# Changing a nanobody against a bacterial DUF1993 protein

The target was a bacterial DUF1993 domain-containing protein, possibly a single domain of it.

Target sequence: MNRDIVAQFIKMLTNLDQCLAKAEAHAAAKKFNVENFFGDRLIVDMLPFSKQVLICCDSARAVVATASLSEPPVLGDDPKTMADLRAHVAKTLTYLQSKLDADFSQYASGHYYPYWAGGKGMDGHTCVHEYGIPNFYFHLTMTYALLRKAGVELGKGDYLGAINLQ

Starting nanobody, numbered sequentially along the chain: QVQLQESGGGLVQAGGSLRLSCAKSGRNVSVKAMGWFRQAPGKEREFVAAIEFDDGNTNYADSVKGRFTILRDKGMNTAYLQMNSLEPEDTAVYYCAARLSSFSGFGIYAFWGQGTQVTVSS

Predicted complex (target, then binder):
């Protein structure tokens, strides 16, 4: 865990925000309520679009808080609209930017106790590398996939964003 | 800032009882769950008990089932640990822990008190 992983989260969430802007433009062009995206699901038993975005953002914040041995931020919002989701992404980006120069050298030996694990714990390496980072990319990809399923004109380039070519 | 404060620790004879409390203060954020962990000298920290604030569901370590009871006061943002039939092996520093969101911190207890000493003499 290092500054580069935080920078990558920032890049990928910036790309996500741009995908959300394209979703808004798509709804306007096709003349439907943009809030129809909010509750959309890949399949009936998977979490809705709104939760995919929120868990993606939470995973990034939780990885960085855990890795910096700090308390996770409490954002205090309750997103109900697509605009609220974009605001939540923006708050998450602000937090991540504040942590670019944090000390990530001491987290791996920490011990953490998930409420769902029946009293069992996991070390900081497991929290960050086995759970948090994969969870971030899973929900990011689900967000992309749901927009693409709904007809938003996205490609791999919208997901990856600009790549430094030389 | 969120703070957790434990109280009610002390010295007790084997077979006796103590009641610990943990109060959350600071930012106006709802508690989702509180739990108790303990650490004896030279040992790893271990889970004792936890309670979900919304529905009151409890979970206990096998070593304390039937002897310890966890309770909550939702309005006071407080959890209590009633410890009965105490034995010398219950001697430890007892830490309160809290979870403030279902989605925050991978569902871990991210907020911790400073601990309160419980000593059980034989």
């Amino acid at each position: 865990m290092n500054r580069d992983i935080v920078a990558q989260f920032i890049k990928m969430l910036t790309n996500l925000d741009q995908c959300l802007a394209k979703a808004e433009a798509h709804a306007a062009a096709k003349k439907f309520n943009v809030e129809n995206f909010f509750g959309d699901r890949l399949i009936v038993d998977m979490l809705p679009f709104s939760k995919q975005v929120l868990i993606c953002c939470d995973s990034a914040r939780a990885v960085v808080a855990t890795a910096s041995l700090s308390e996770p931020p409490v954002l205090g919002d309750d997103p109900k609209t697509m605009a609220d989701l974009r605001a939540h992404v923006a708050k998450t980006l602000t937090y991540l930017q504040s942590k670019l120069d944090a000390d990530f050298s001491q987290y791996a030996s920490g011990h953490y106790y998930p409420y769902w694990a029946g009293g069992k714990g996991m070390d900081g390496h497991t929290c960050v590398h086995e759970y948090g980072i994969p969870n971030f990319y899973f929900h990011l990809t689900m967000t992309y996939a749901l927009l693409r399923k709904a007809g938003v004109e996205l490609g791999k380039g919208d997901y990856l964003g600009a790549i430094n070519l030389q | 800032q969120v703070q957790l404060q434990e109280s009610g620790g002390g010295l007790v004879q084997a077979g006796g009882s103590l009641r610990l409390s943990c109060a959350k203060s600071g930012r106006n954020v709802s508690v989702k769950a509180m739990g108790w962990f303990r650490q004896a000298p030279g040992k790893e920290r271990e889970f004792v008990a936890a309670i979900e604030f919304d529905d009151g569901n409890t979970n206990y370590a096998d070593s304390v089932k039937g002897r310890f009871t966890i309770l909550r006061d939702k309005g006071m943002n407080t959890a209590y640990l009633q410890m009965n039939s105490l034995e010398p092996e219950d001697t430890a520093v007892y830490y309160c822990a809290a979870r403030l969101s279902s989605f925050s911190g991978f569902g871990i207890y991210a907020f911790w008190g400073q601990g309160t000493q419980v000593t059980v003499s034989s």

Every structure and every statement about binding here came from computation, not from experiment.

## Y109H

The first candidate replaced Y109 in the binder's CDR3. The starting design served as the template, the best design so far, but had no reliable pose, so the tyrosine's partners were unknown. Predicted affinity declined. The candidate had no dependable pose either, leaving no contacts to explain the drop.

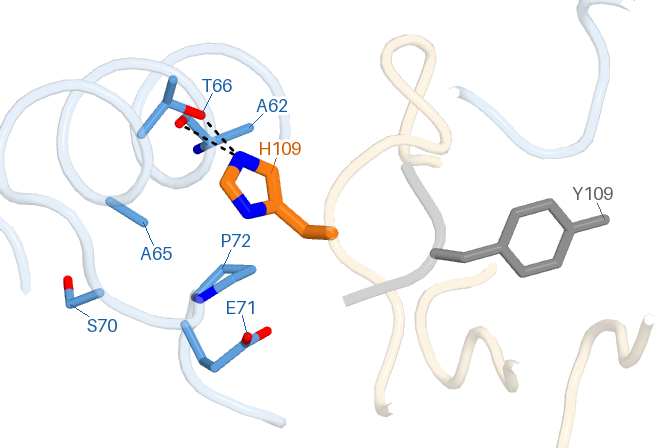
Y109H near target A62, T66 and P72, with the old side chain overlaid in gray, the new one in orange and target residues in blue. In every panel, a dashed line is a polar contact in that particular model; the discussion ignores those that don't recur across predictions.

## R27V and Y109S

This candidate put valine at R27 in CDR1 and serine at Y109, neither of which had known partners. The pair was predicted to make a looser binder than the template. The pose stayed uncertain, and the loss could not be assigned to either change.

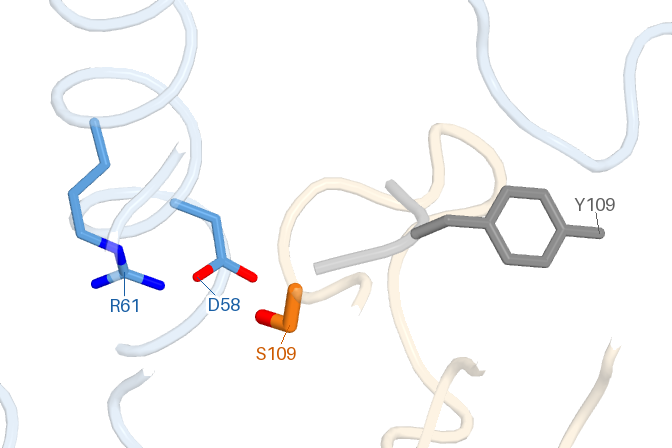
Y109S near target D58 and R61, with the old binder overlaid on the new pose.

## I108V and Y109L

Two CDR3 neighbors, both without assignable contacts, became smaller aliphatic residues. With these changes, computed affinity fell. No reliable pose emerged. Keeping position 109 greasy was apparently not enough, though the shorter side chain at 108 could also have been responsible.

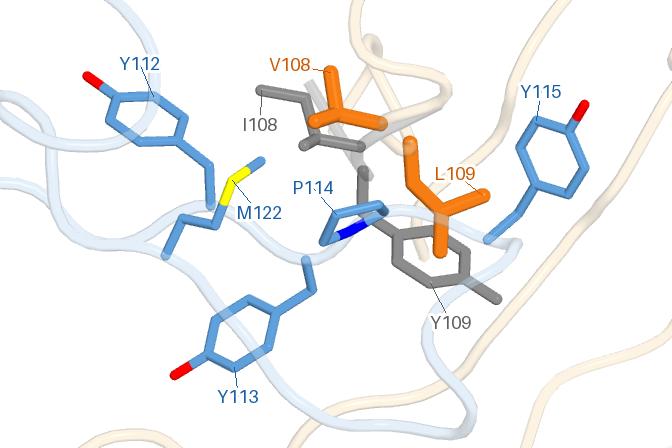
I108V and Y109L beside target Y112, Y113, P114 and Y115.

## R27K

Here the binder's R27, still without a known partner, became lysine. In the model, the candidate bound about as favorably as the template, which was retained. Its placement remained unresolved, but a neutral result was reasonable for a swap that preserved the positive charge.

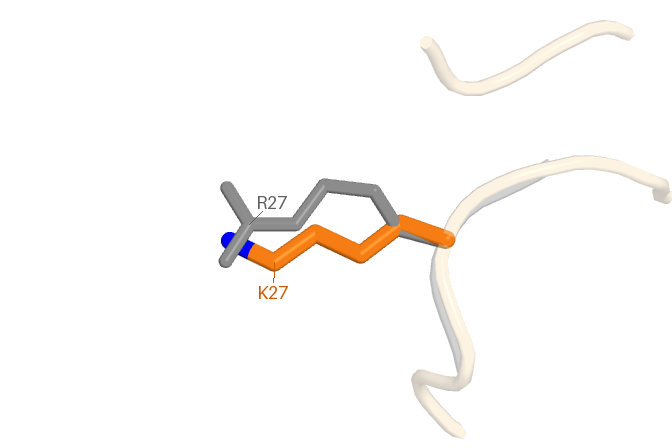
R27K, with the old binder overlaid and no target residue close enough to draw.

## F106M and Y109K

Two CDR3 aromatics with undefined contacts gave way to flexible chains, one neutral and one charged. Against the template, this candidate was predicted to be the weaker binder. Losing two rings may have cost packing surface, but there was no trustworthy pose to check this against.

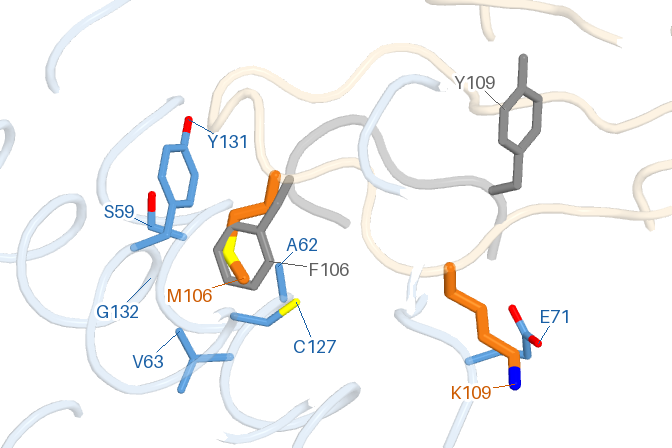
F106M and Y109K near target A62, V63, E71 and Y131.

## S104G and Y109Q

This candidate removed the side chain of S104 and put glutamine at Y109, two CDR3 positions with no established partners. It was expected to bind more weakly than the template and again lacked a settled pose. Every candidate that replaced Y109 had now fared worse, suggesting that the tyrosine mattered, although only Y109H tested it alone.

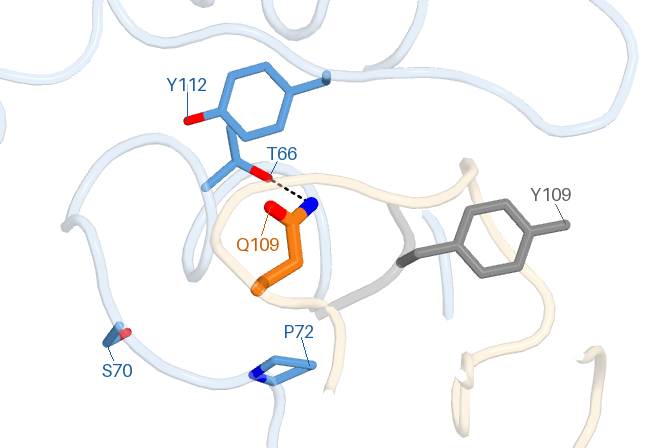
Y109Q near target T66, P72 and Y112, with the old binder overlaid.

## S104R

The binder's S104, its contacts still unknown, became a long, positive arginine. Predicted affinity showed no real departure from the template, which stayed in place. The pose was again uncertain, and nothing indicated that the added charge was useful.

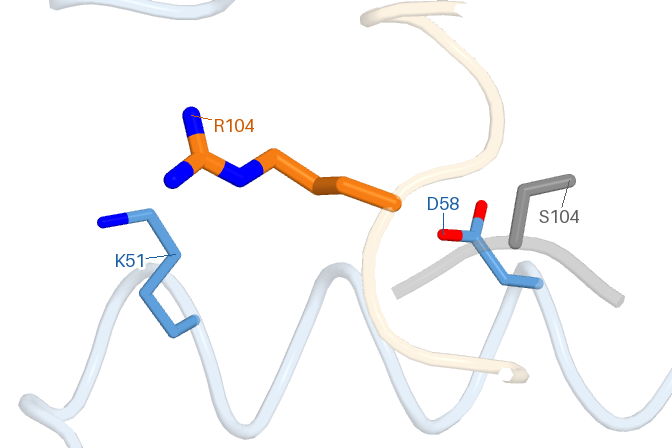
S104R near target K51 and D58, with the old binder overlaid.

## N59T and G105D

This candidate put threonine at N59 in CDR2 and aspartate at G105 in CDR3, neither previously placed against the target. Together they were predicted to make a far tighter binder, and the candidate became the template.

A credible pose now appeared. The backbone of D105 hydrogen-bonded to target D58, while T59 made no consistent contact. Replacing a flexible glycine may have steadied CDR3, but the two changes were never tested separately.

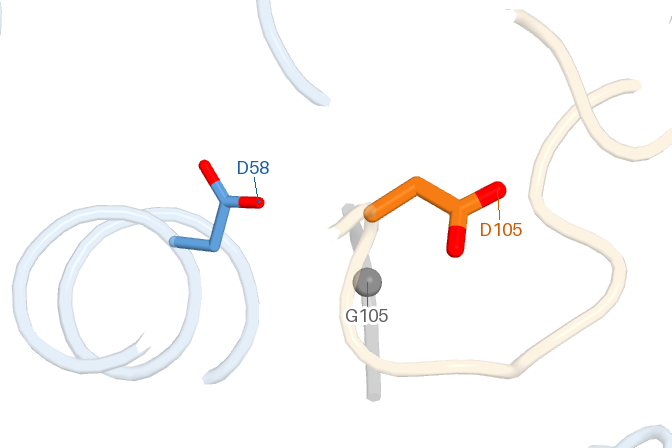
G105D beside target D58, with the old binder overlaid.

## D105I and I108V

The binder's D105, with its backbone bond to target D58, became isoleucine. I108, which lay against target Y112, Y113 and P114, became valine. With both introduced, computed affinity fell steeply. The pose became unreliable, and either the lost carboxylate or the reduced packing could have been the cause.

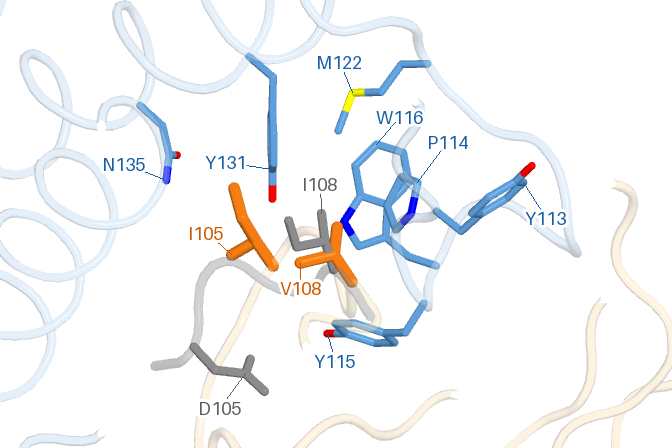
D105I and I108V overlaid on the template's pose, near target Y113, P114, Y131 and N135.

## I108V with D105 retained

The next candidate shortened only I108, the binder's contact with target Y112, Y113 and P114. In the model, it bound far less favorably than the template and had no dependable pose. One methyl group was thus enough for a large loss, perhaps because this arrangement relied on close packing against those rings. The previous result therefore said little about D105I itself.

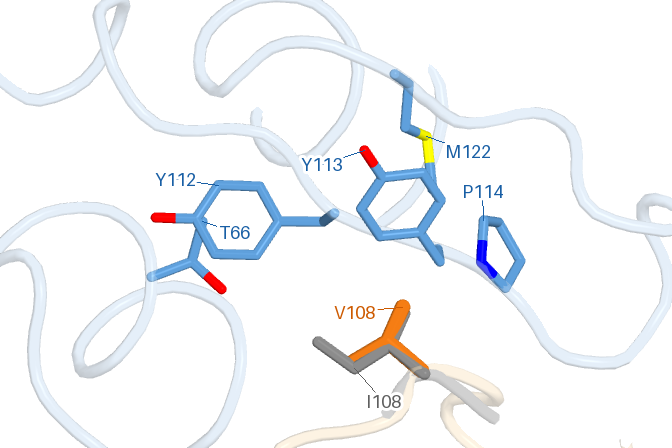
I108V beside target Y112, Y113, P114 and M122.

## S102E and A110L

In CDR3, S102 had no consistent partner and became glutamate, while A110 touched target P72 and became leucine. Against the template, this candidate was predicted to be much the stronger binder, and both changes were carried forward.

E102 formed a salt bridge with target R61, rested against V74 and L75, and hydrogen-bonded to the backbone of L75 and G76. These gains presumably outweighed its proximity to the target's negative D58 and D77. L110 kept target P72 and reached A62 on the helix. Either change could have supplied much of the benefit.

The surrounding contacts shifted too. Binder Q1 bonded to the backbone of target V74, binder R27 met target L75, and the backbone bond to target D58 passed from binder D105 to F103. Binder F106 and I108 lost target C127 and Y113, respectively.

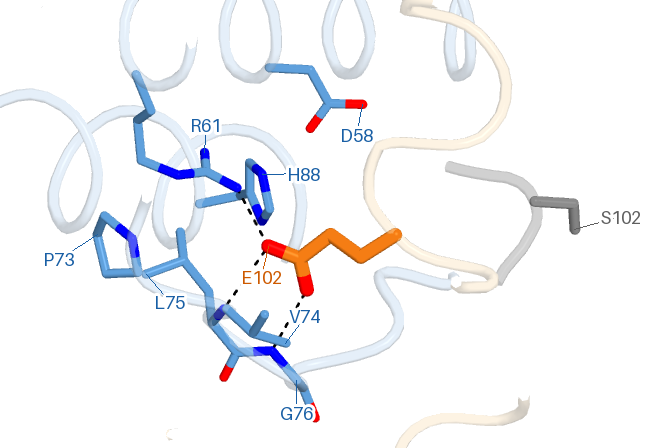
S102E among target D58, R61, V74, L75 and G76, with the old binder overlaid.

## E102N and S104A

This candidate replaced E102, which bridged target R61 and held the L75–G76 backbone, along with S104, which only grazed target Y115. It was expected to bind much more weakly than the template.

N102 merely brushed target D58, R61 and L75. The backbone of A104 bonded to target D58, but binder F103 lost that bond and its packing against R61, and binder R27 left target L75. Asparagine, shorter and uncharged, probably could not stand in for glutamate, though S104A may have contributed.

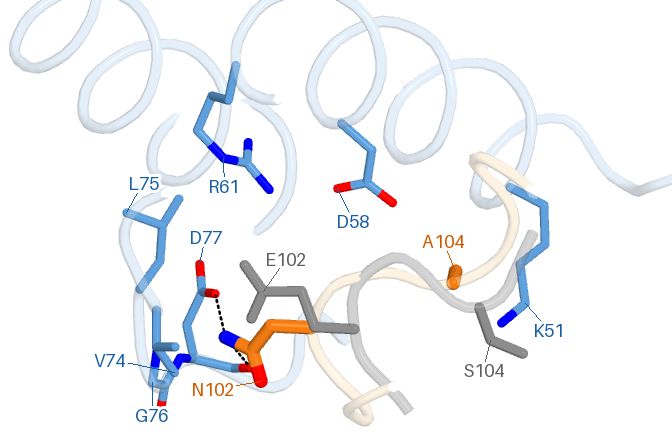
E102N and S104A near target D58, R61, L75 and G76.

## F103K and S104V

The binder's F103 nestled among target D58, R61, A62, P72 and V74, with a backbone bond to D58. It became lysine, and S104, lightly touching target Y115, became valine. Predicted affinity declined sharply, and no reliable pose remained. A positive charge beside target R61 seemed a poor substitute for a well-packed ring, although the valine's share was unknown.

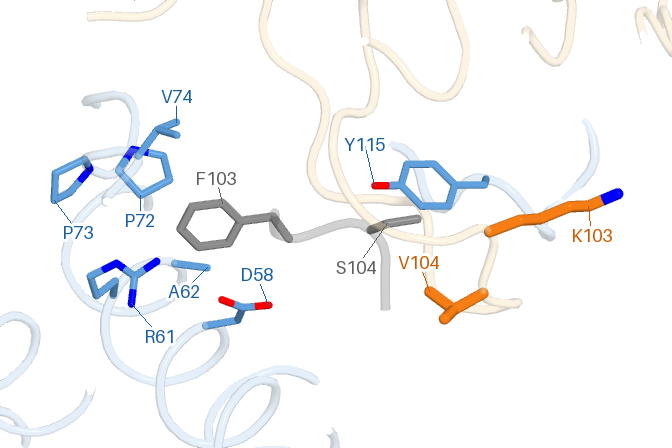
F103K and S104V overlaid on the template's pose, near target R61, A62, P72 and V74.

## I108V with E102 and L110 present

I108 was again shortened to valine, this time in a template where it contacted target M122 and Y131. The change was predicted to make the binder neither tighter nor looser, and it was not kept. V108 retained target Y131 but lost M122. The contrast with the earlier large loss suggested that the added contacts at 102 and 110 had made the interface less dependent on this position.

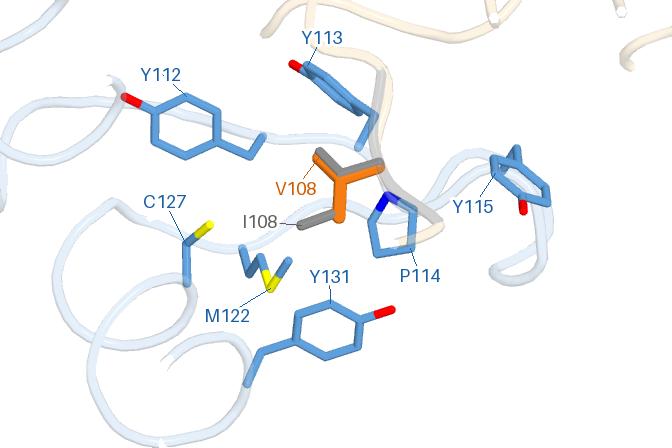
I108V near target Y113, P114, M122 and Y131.

## R99V

The binder's R99, at the base of CDR3, lay against target Y115 and became valine. With this change, computed affinity rose, and the candidate became the template.

V99 kept the contact, and binder K32, A33 and E52 now joined it around target Y115. Removing the long arginine may have let that ring settle more deeply. The gain came despite the loss of binder R45's packing against target Y113, F103's backbone bond to target D58, and a salt bridge from binder D105 to target K51.

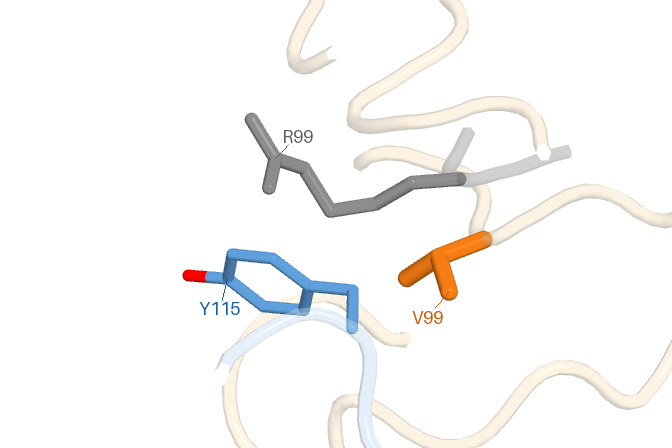
R99V beside target Y115.

## The resulting design

The best design carried N59T, R99V, S102E, G105D and A110L. It had a confidently modelled interface and was predicted to bind far better than the starting nanobody.

Final sequence: QVQLQESGGGLVQAGGSLRLSCAKSGRNVSVKAMGWFRQAPGKEREFVAAIEFDDGNTTYADSVKGRFTILRDKGMNTAYLQMNSLEPEDTAVYYCAAVLSEFSDFGIYLFWGQGTQVTVSS

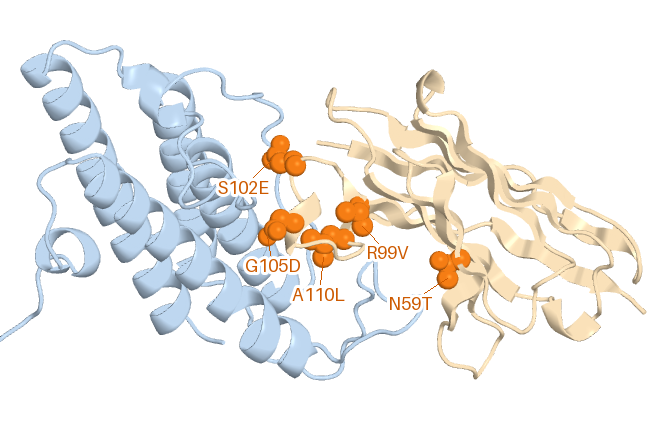
The whole final complex, with the target in pale blue, the binder in pale orange and the changed side chains as orange spheres.

## What this target wants from a binder

The predictions favored a CDR3 that spanned two target loops and the helices between them. At the target's E71–G76 loop and nearby R61 and A62, they favored glutamate at binder 102 for the salt bridge and backbone bonds, phenylalanine at 103 for packing, and leucine at 110. The evidence for each came from paired changes.

At the target's Y112–Y115 loop, they favored hydrophobic packing and backbone pairing. Binder G107 and Y109 bonded to the backbones of target Y115 and Y113, respectively, and Y109 packed against both residues. Isoleucine was the safer choice at 108, and compact valine did better than arginine at 99. On the helices, binder F106 covered target A62, V63 and Y131, while binder D105 hydrogen-bonded to target N135.

The predictions argued against replacing Y109 and, less directly, against asparagine at 102 or lysine at 103. They also warned against judging a change apart from its template, since trimming I108 was very costly in one setting and neutral in another.